The target is the copper chaperone PCu(A)C from Thiothrix lacustris.

Target sequence: MGNVNADETKPASTAADSITIETPEVRSTPPGQMVSGAFMTLKNTSATDIELIAAQSDIAKVTEIHESGMKDGMMFMNKVEKISVPANSATELKPGSFHIMLIDLKNPLTSGEKASITLTFADNSQKTVEAAVVDVSK

Starting nanobody, numbered sequentially along the chain: QVQLVESGGGLVQAGGSLRLSCAASGIVSSFDFMAWYRQDPGKQRALVARIYSDGDTSYDDSVKGRFTISRDNAKNTVHLQMNSLKPEDTAVYYCNAFSAGPMEQYWGQGTQVTVSS

The two are predicted to dock like this:
Amino acid sequence: MGNVNADETKPASTAADSITIETPEVRSTPPGQMVSGAFMTLKNTSATDIELIAAQSDIAKVTEIHESGMKDGMMFMNKVEKISVPANSATELKPGSFHIMLIDLKNPLTSGEKASITLTFADNSQKTVEAAVVDVSK
Amino acid sequence: QVQLVESGGGLVQAGGSLRLSCAASGIVSSFDFMAWYRQDPGKQRALVARIYSDGDTSYDDSVKGRFTISRDNAKNTVHLQMNSLKPEDTAVYYCNAFSAGPMEQYWGQGTQVTVSS
């Protein structure tokens, strides 16, 4: 006998509705640099795994999602098609891990400015946040 | 102290070919991507081609089918094979590399490519 529970109904919601974005930041650029990164924590408050599949920003001509890490003592970096945010959990986008790449910046990024980042999830819902442009720590 | 050094530029007749090369020197590090940009007279630098460490590539539409970017990850070198060159390809070409760890982009000094009609 299946464990079907009629009380498991939840209101329909989008992935974007279930994602809380914490500490969204964009790294400022030194003179002559045309690439930067966006960093944040994606917190999934739902019981369903959520996948980030794209990011966009009008401050760059190209925006990509990436994974980097270490394998066999060597750093790797790959463009990825998605970043998973498991149910009732969080995924941190940070240097050396998952992150958003802002490529061919239209203007230099100066600390104290703000940048709009739009995230697209696998159900095609979107969420836009304003990220603070900050200097590279350390 | 990453330094990028370009070579292979020069003068070539329209329809000809050139191969640009760029090598990283100094501290050897892993690069997320390496790329070629060019700066037309009176304009800002623009992407020509980019190649990621996994071999994935991206090209500006104006060079697709004529230019081929390649890299050797072990030597931290990148090459641009430029075929069917046109006078409009005349520019200073800059080698570029990006390291995701420090989130830093590095530039070469540039090499002149001149395509005569």
């Amino acid at each position: 006998m299946g464990n079907v529970n009629a009380d498991e109904t939840k209101p329909a919601s989008t992935a974007a509705d279930s994602i809380t974005i914490e500490t969204p930041e964009v790294r400022s650029t030194p003179p002559g640099q045309m690439v930067s990164g966006a960093f944040m924590t994606l917190k999934n408050t739902s019981a369903t795994d959520i996948e980030l599949i794209a990011a966009q920003s009008d401050i760059a001509k190209v925006t990509e999602i990436h994974e980097s890490g270490m394998k066999d003592g060597m750093m790797f970096m790959n463009k990825v098609e998605k970043i998973s945010v498991p149910a009732n959990s969080a995924t941190e986008l940070k240097p050396g891990s998952f992150h958003i790449m802002l490529i061919d910046l239209k203007n230099p990024l100066t600390s104290g400015e703000k940048a709009s980042i739009t995230l697209t999830f696998a159900d095609n819902s979107q969420k836009t946040v304003e990220a603070a442009v900050v200097d590279v720590s350390k | 102290q990453v330094q990028l050094v370009e070579s292979g530029g020069g003068l070539v007749q329209a329809g000809g070919s050139l191969r640009l090369s760029c090598a990283a020197s100094g501290i050897v590090s892993s690069f997320d991507f390496m790329a070629w940009y060019r700066q037309d007279p009176g304009k800002q630098r623009a992407l020509v081609a980019r190649i990621y460490s996994d071999g994935d590539t991206s090209y500006d539409d104006s060079v697709k089918g004529r230019f081929t970017i390649s890299r050797d990850n072990a030597k931290n070198t990148v090459h641009l094979q430029m075929n069917s060159l046109k006078p409009e390809d005349t520019a200073v070409y800059y080698c570029n590399a990006f390291s995701a760890g420090p989130m830093e982009q590095y530039w070469g000094q540039g090499t002149q490519v001149t395509v005569s009609s």

All structures are computed, and every change in binding reflects a prediction of the interface rather than a measurement.

## Design 1: two positions in CDR2

According to the structural model, Y52F+D56N leaves binding essentially unaffected, and the starting nanobody remains the reference, the best design so far. Binder Tyr52 hydrogen-bonds to target Glu64 and rests against His66. Phenylalanine, lacking the hydroxyl, gives up that bond but keeps His66 and reaches target Met77, as does binder Phe33. The added packing may offset the lost bond. Position 56 has no lasting contact with either side chain.

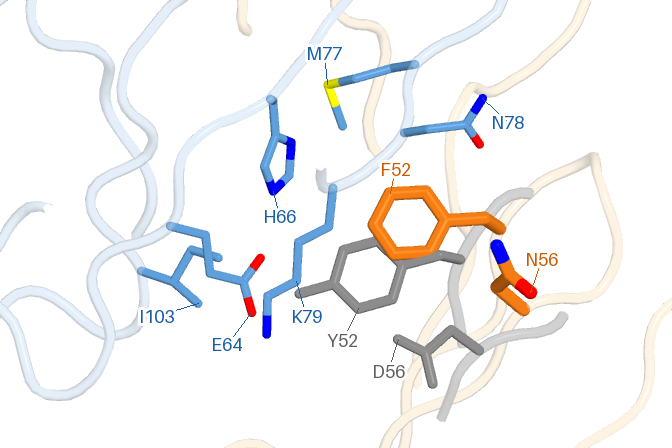
Y52F+D56N near target Glu64, His66 and Met77, with old side chains in gray, new ones in orange and target residues in blue. Only one of the repeated predictions is pictured each time, with dashes for its possible hydrogen bonds; the text counts only contacts that most of the models share.

## Design 2: position 53

The S53D variant is built from the reference and is predicted to be neither a stronger nor a weaker binder. Neither serine nor aspartate at this CDR2 position engages the target consistently, so the added charge apparently has nothing to act on. The mutation is not kept.

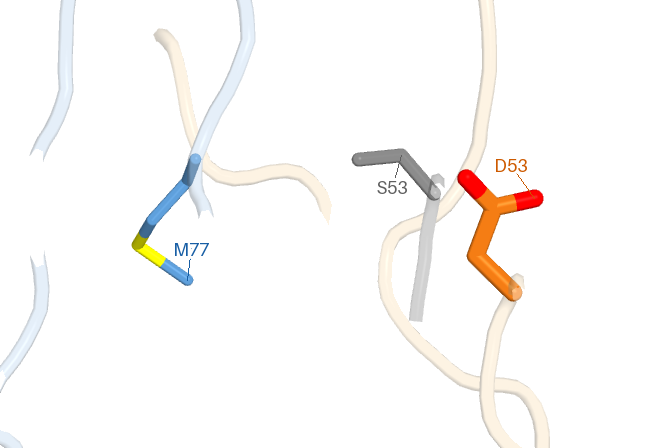
S53D beside target Met77.

## Design 3: all three loops

With S30M+D54L+M103Q, predicted binding probably gets worse, and the reference stands. Binder Ser30 and Asp54 only graze target Met75 and Asn78, respectively, while Met103 in CDR3 lies against target Arg27. The variant cannot be placed reliably on the target, so its contacts are unknown. A polar glutamine may be a poor substitute for methionine here, but the two larger hydrophobic side chains could equally be responsible.

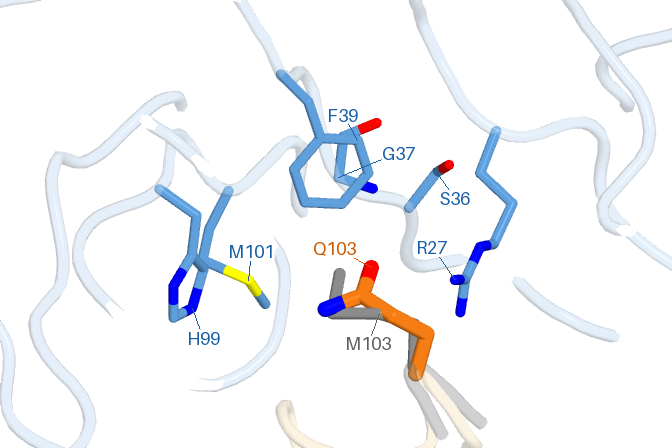
M103Q with target Arg27, Ser36, Phe39 and Met101.

## Design 4: positions 104 and 105

According to the model, E104R+Q105E increases binding, and this design becomes the reference. In CDR3, Arg104 brushes target Pro30 and Gln33, where glutamate brushed only Gln33. Glu105 retains the glutamine's packing along target Gln33, Met34 and Val35 and its hydrogen bond to the Met34 backbone. It loses the bond to the Val35 backbone, while its own main chain bonds to Gln33.

Elsewhere, binder Phe33 gains target Ile103, Tyr37 loses target Met34, and Trp107 loses a bond to the target's Gly32 backbone. This mixed exchange does not clearly explain the gain or assign it to either mutation.

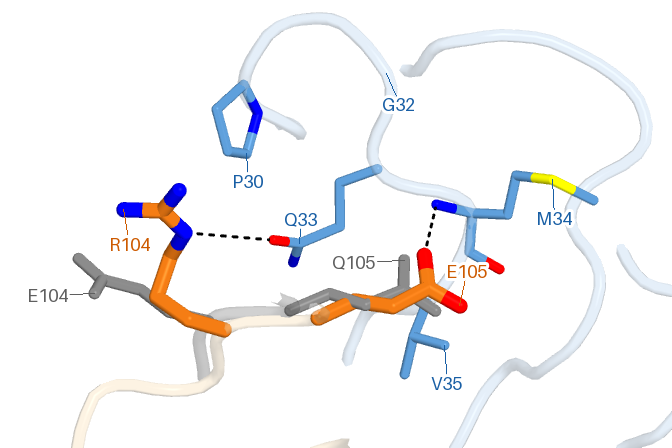
E104R+Q105E along target Pro30, Gln33, Met34 and Val35.

## Design 5: position 98

Built from the new reference, F98H is predicted to be a far weaker binder and is discarded. Phe98 in CDR3 sits on a hydrophobic patch formed by target Val35, Met77 and Met101. Histidine touches the same three residues, so the difference presumably lies in chemistry. Its smaller, polar ring is costly to strip of water, and these side chains offer little hydrogen bonding in return.

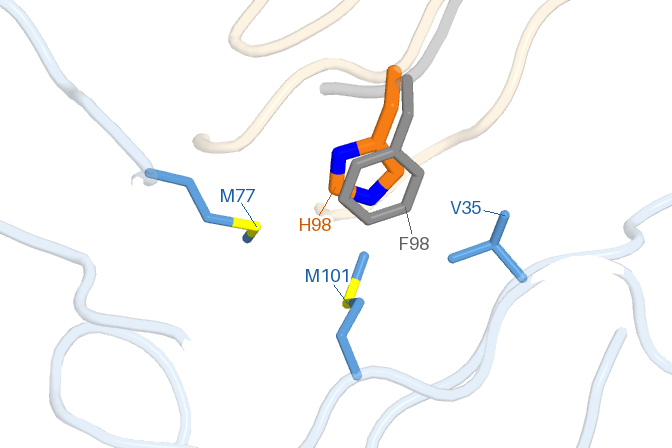
F98H against target Val35, Met77 and Met101.

## Design 6: three positions in CDR3

When it comes to F98E+A100L+E105Q, predicted binding gets much worse, and none of the mutations is retained. No dependable pose emerges. In the reference, binder Phe98 covers the hydrophobic patch, Ala100 meets target Met77, and Glu105 follows target residues 33 to 35. Burying a carboxylate at 98 is a plausible cause, given the result with histidine, although the other two mutations may contribute.

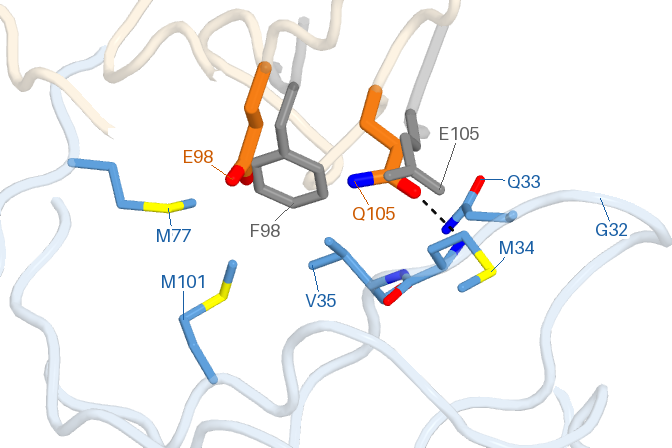
F98E and E105Q with target Gln33, Met34, Val35, Met77 and Met101.

## Design 7: positions 98 and 105

The model indicates that F98Y+E105D decreases binding, so the reference is unchanged. Tyr98 keeps target Val35 and Met101 but loses Met77, perhaps shifting to accommodate its hydroxyl. The shorter Asp105 still bonds to the target's Met34 backbone, but gives up packing on that residue and the main-chain bond to Gln33. Binder Trp107 regains its bond to target Gly32. Both mutated positions lose contacts, and either could account for the decline.

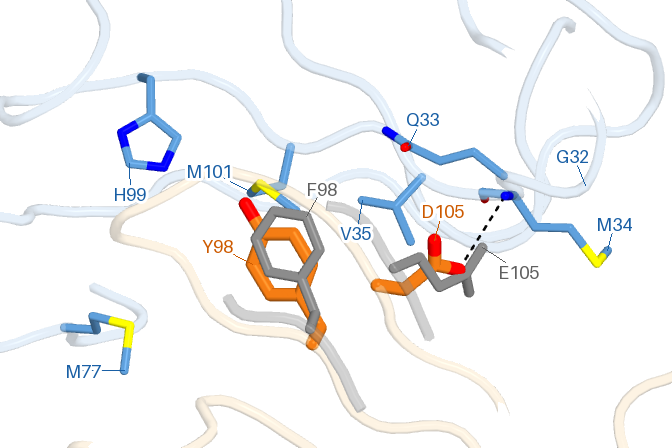
F98Y+E105D with target Gln33, Met34, Val35, Met77 and Met101.

## Design 8: methionine at 98

Compared with the reference, F98M is the weaker predicted binder and is set aside. Methionine preserves all three contacts on the hydrophobic patch. Binder Ser53, Ala100 and Met103 even gain contacts with target Asn78, Phe76 and Gly37, respectively, though Glu105 loses its main-chain bond to Gln33. The loss is smaller than with histidine, which suggests that nonpolar character matters and that a flat, rigid ring fits better than a flexible chain.

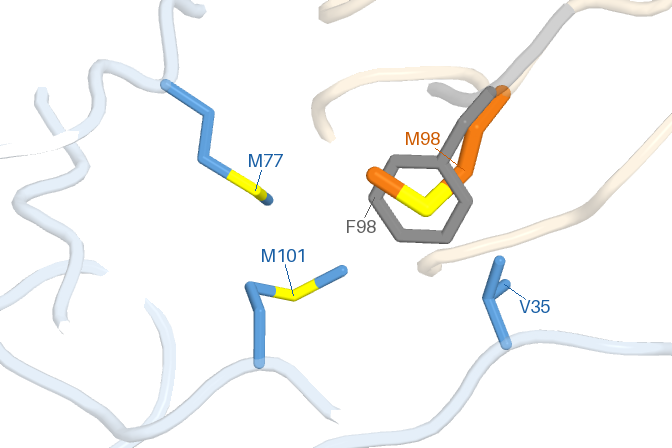
F98M against target Val35, Met77 and Met101.

## Design 9: position 103

With M103F, predicted binding gets better, and the mutation joins the reference. Phenylalanine keeps the methionine's contact with target Arg27 and its main-chain bond to Gln33, and extends to target Ser36 and Met101. An aromatic face can lie favorably against arginine and covers more of the neighboring strands. That coverage seems to outweigh the loss of a salt bridge between binder Arg50 and target Asp104.

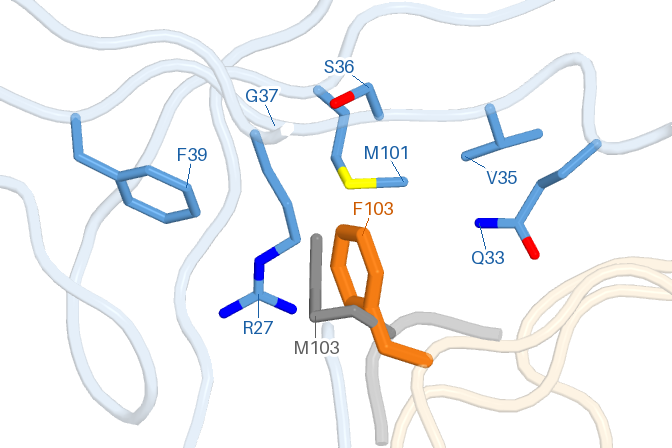
M103F with target Arg27, Gln33, Ser36 and Met101.

## Design 10: position 32

According to the structural model, D32Y increases binding, and it is carried forward. Asp32 in CDR1 touches target Met77 and hydrogen-bonds to its backbone. Tyrosine gives up that bond but still packs there, and reaches farther to lie against target His66 and bond to both Glu64 and His66. A ring tipped with a hydroxyl plausibly suits this border between nonpolar and polar surface. The gain comes despite binder Phe103 and Glu105 losing their main-chain bonds to target Gln33.

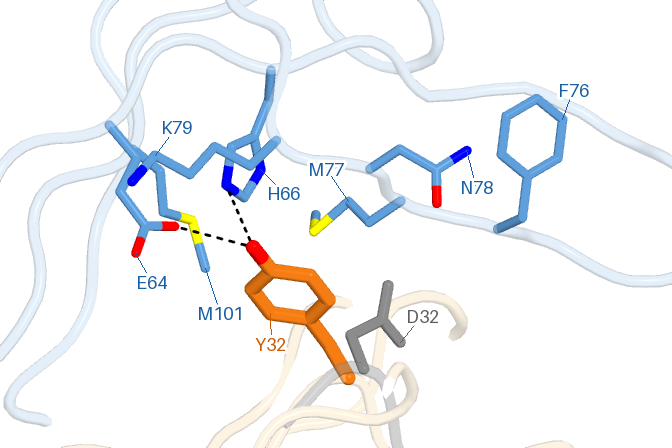
D32Y with target Glu64, His66 and Met77.

## Design 11: positions 100 and 105

The A100S+E105Q variant is predicted to bind about as well as the reference, which stays in place. Binder Ala100 nestles against target Met75, Phe76 and Met77, whereas the more polar serine only skims them. Gln105 keeps its contacts with target Met34 and Val35 and trades packing on Gln33 for a main-chain bond. The salt bridge from binder Arg50 to target Asp104 returns. Unless opposing effects cancel, a negative charge at 105 appears dispensable.

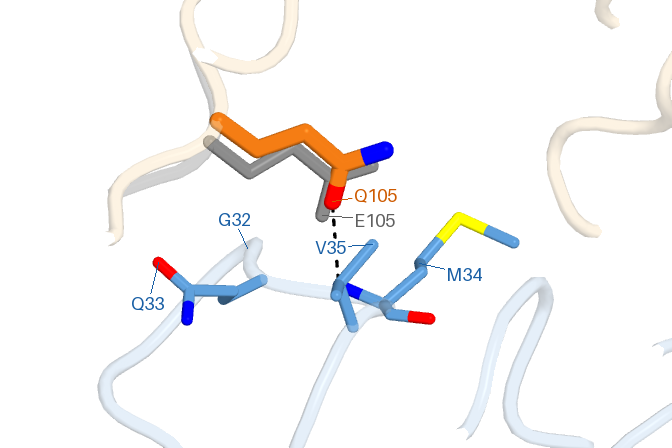
E105Q along target Gln33, Met34 and Val35.

## Design 12: positions 29 and 50

When it comes to S29K+R50N, predicted binding gets far worse, and both mutations are dropped. Binder Ser29 lightly touches target Met74, and Arg50 in CDR2 lightly touches target Val62, Ile103 and Asp104. Neither replacement holds a contact, and binder Ala100 loses target Phe76. Such small losses hardly explain the large decline. Arg50 may supply useful positive charge near an acidic surface, but its effect is not separated from that of Lys29.

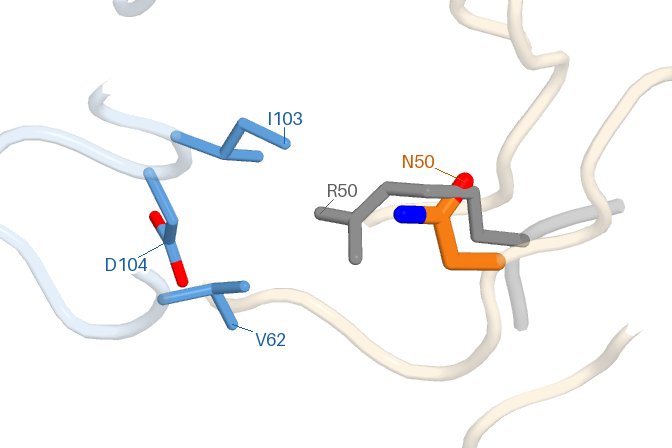
R50N near target Val62, Ile103 and Asp104.

## Design 13: CDR1 and position 103

In the model, S29V+F31E+F103W increases binding, and it becomes the reference. Binder Trp103 keeps target Arg27 and Ser36 and exchanges Met101 for Phe39 and Pro95, both good partners for a broad indole ring. Where binder Phe31 had no stable contact, Glu31 lies against target Met74 and Met75 and bonds to the Met75 backbone. Val29 loses the serine's faint contact with Met74.

The nanobody also shifts on the target. Its Tyr32 leaves Glu64 and His66 for Met75, while its Phe33 gains His66 and Met77. The improvement belongs to the combination and its new pose, and cannot be credited to one mutation.

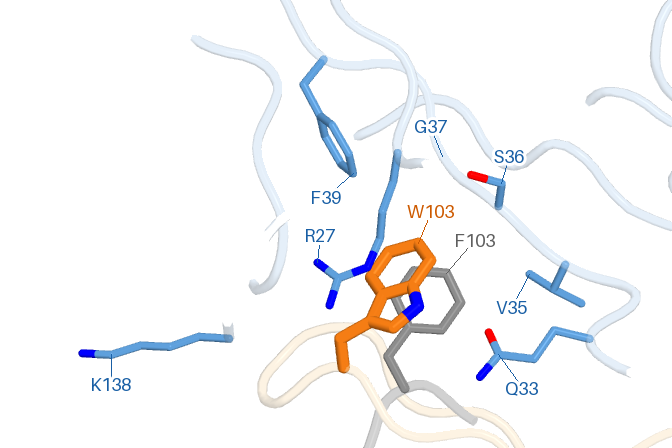
F103W with target Arg27, Ser36 and Phe39.

## Design 14: position 102

Made from this reference, P102M is predicted to be neither stronger nor weaker and is not adopted. Pro102 in CDR3 just reaches target Met75, and methionine finds no consistent partner. Binder Ala100 adds target Met77, and Trp103 adds target His99 and Met101, without evident benefit. Position 102 seems peripheral to recognition.

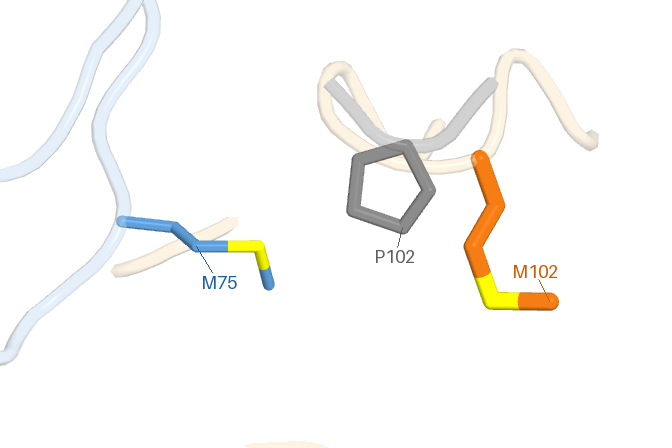
P102M beside target Met75.

## Design 15: positions 52 and 53

With Y52S+S53N, predicted binding gets much worse, and the reference holds. In the shifted pose, binder Tyr52 bonds to target Glu64 and packs against Glu64, His66, Asn78 and Lys79. Serine keeps none of these contacts. Binder Ser53, now engaged, touches target Phe76 and hydrogen-bonds with Met77 and Asn78, whereas asparagine contacts only Met77. Binder Asp54 also loses target Asn78, and Leu47 loses target Ile103. Removing the ring is a likely cause, since phenylalanine was tolerated at 52 in the earlier pose, but Asn53 may share responsibility.

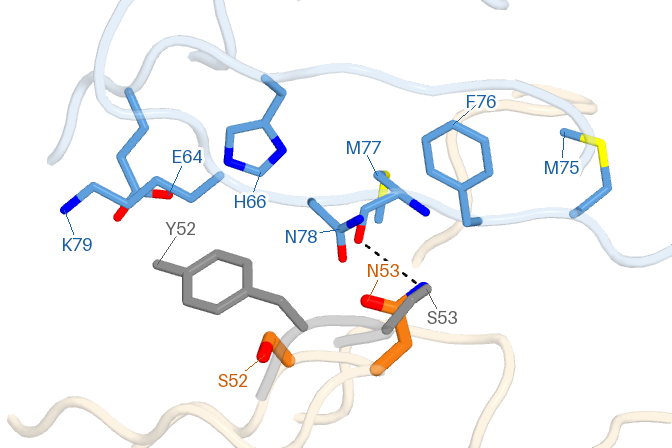
Y52S+S53N with target Glu64, His66, Phe76, Met77, Asn78 and Lys79.

## What the target favors

The best overall is design 13, which carries S29V+F31E+D32Y+M103W+E104R+Q105E. Its interface is modelled with confidence, and it is predicted to bind far better than the starting nanobody.

Final sequence: QVQLVESGGGLVQAGGSLRLSCAASGIVVSEYFMAWYRQDPGKQRALVARIYSDGDTSYDDSVKGRFTISRDNAKNTVHLQMNSLKPEDTAVYYCNAFSAGPWREYWGQGTQVTVSS

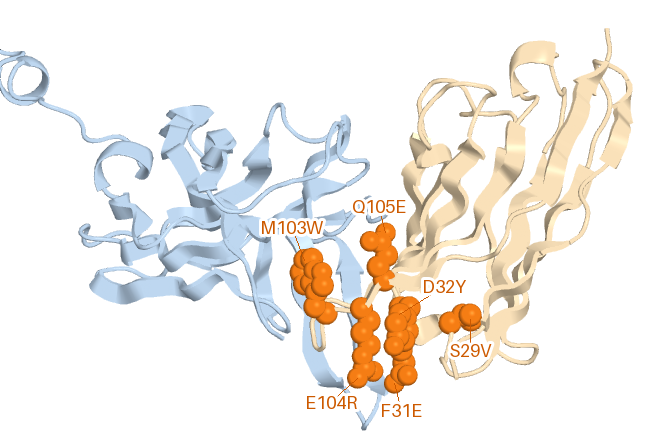
The final complex, with the target in pale blue, the nanobody in pale orange and side chains that differ from the start as orange spheres.

The predictions favor aromatic side chains spread across the target's strands. Binder position 98 does best with phenylalanine on target Val35, Met77 and Met101. Position 103 prefers a large ring against target Arg27, and tyrosine outperforms aspartate at 32. Binder Phe33 and Tyr52 extend this coverage around target His66.

Polar contacts complete the modelled interface. Binder Glu31 and Ser53 bond to the target backbone at Met75 and Met77, and Arg50 forms a salt bridge with target Glu64 in the final pose. Glutamate or glutamine at 105 bonds to the target's Met34 backbone, with framework Tyr37 and Trp107 packing on that same methionine.

The predictions argue most clearly against a polar or flexible replacement at binder position 98. Shortening the side chains at 50, 52 or 105 also looks unfavorable, though each was tried only alongside another mutation. The substitutions tried at 56 and 102, which make no steady contact with the target, bring no apparent gain.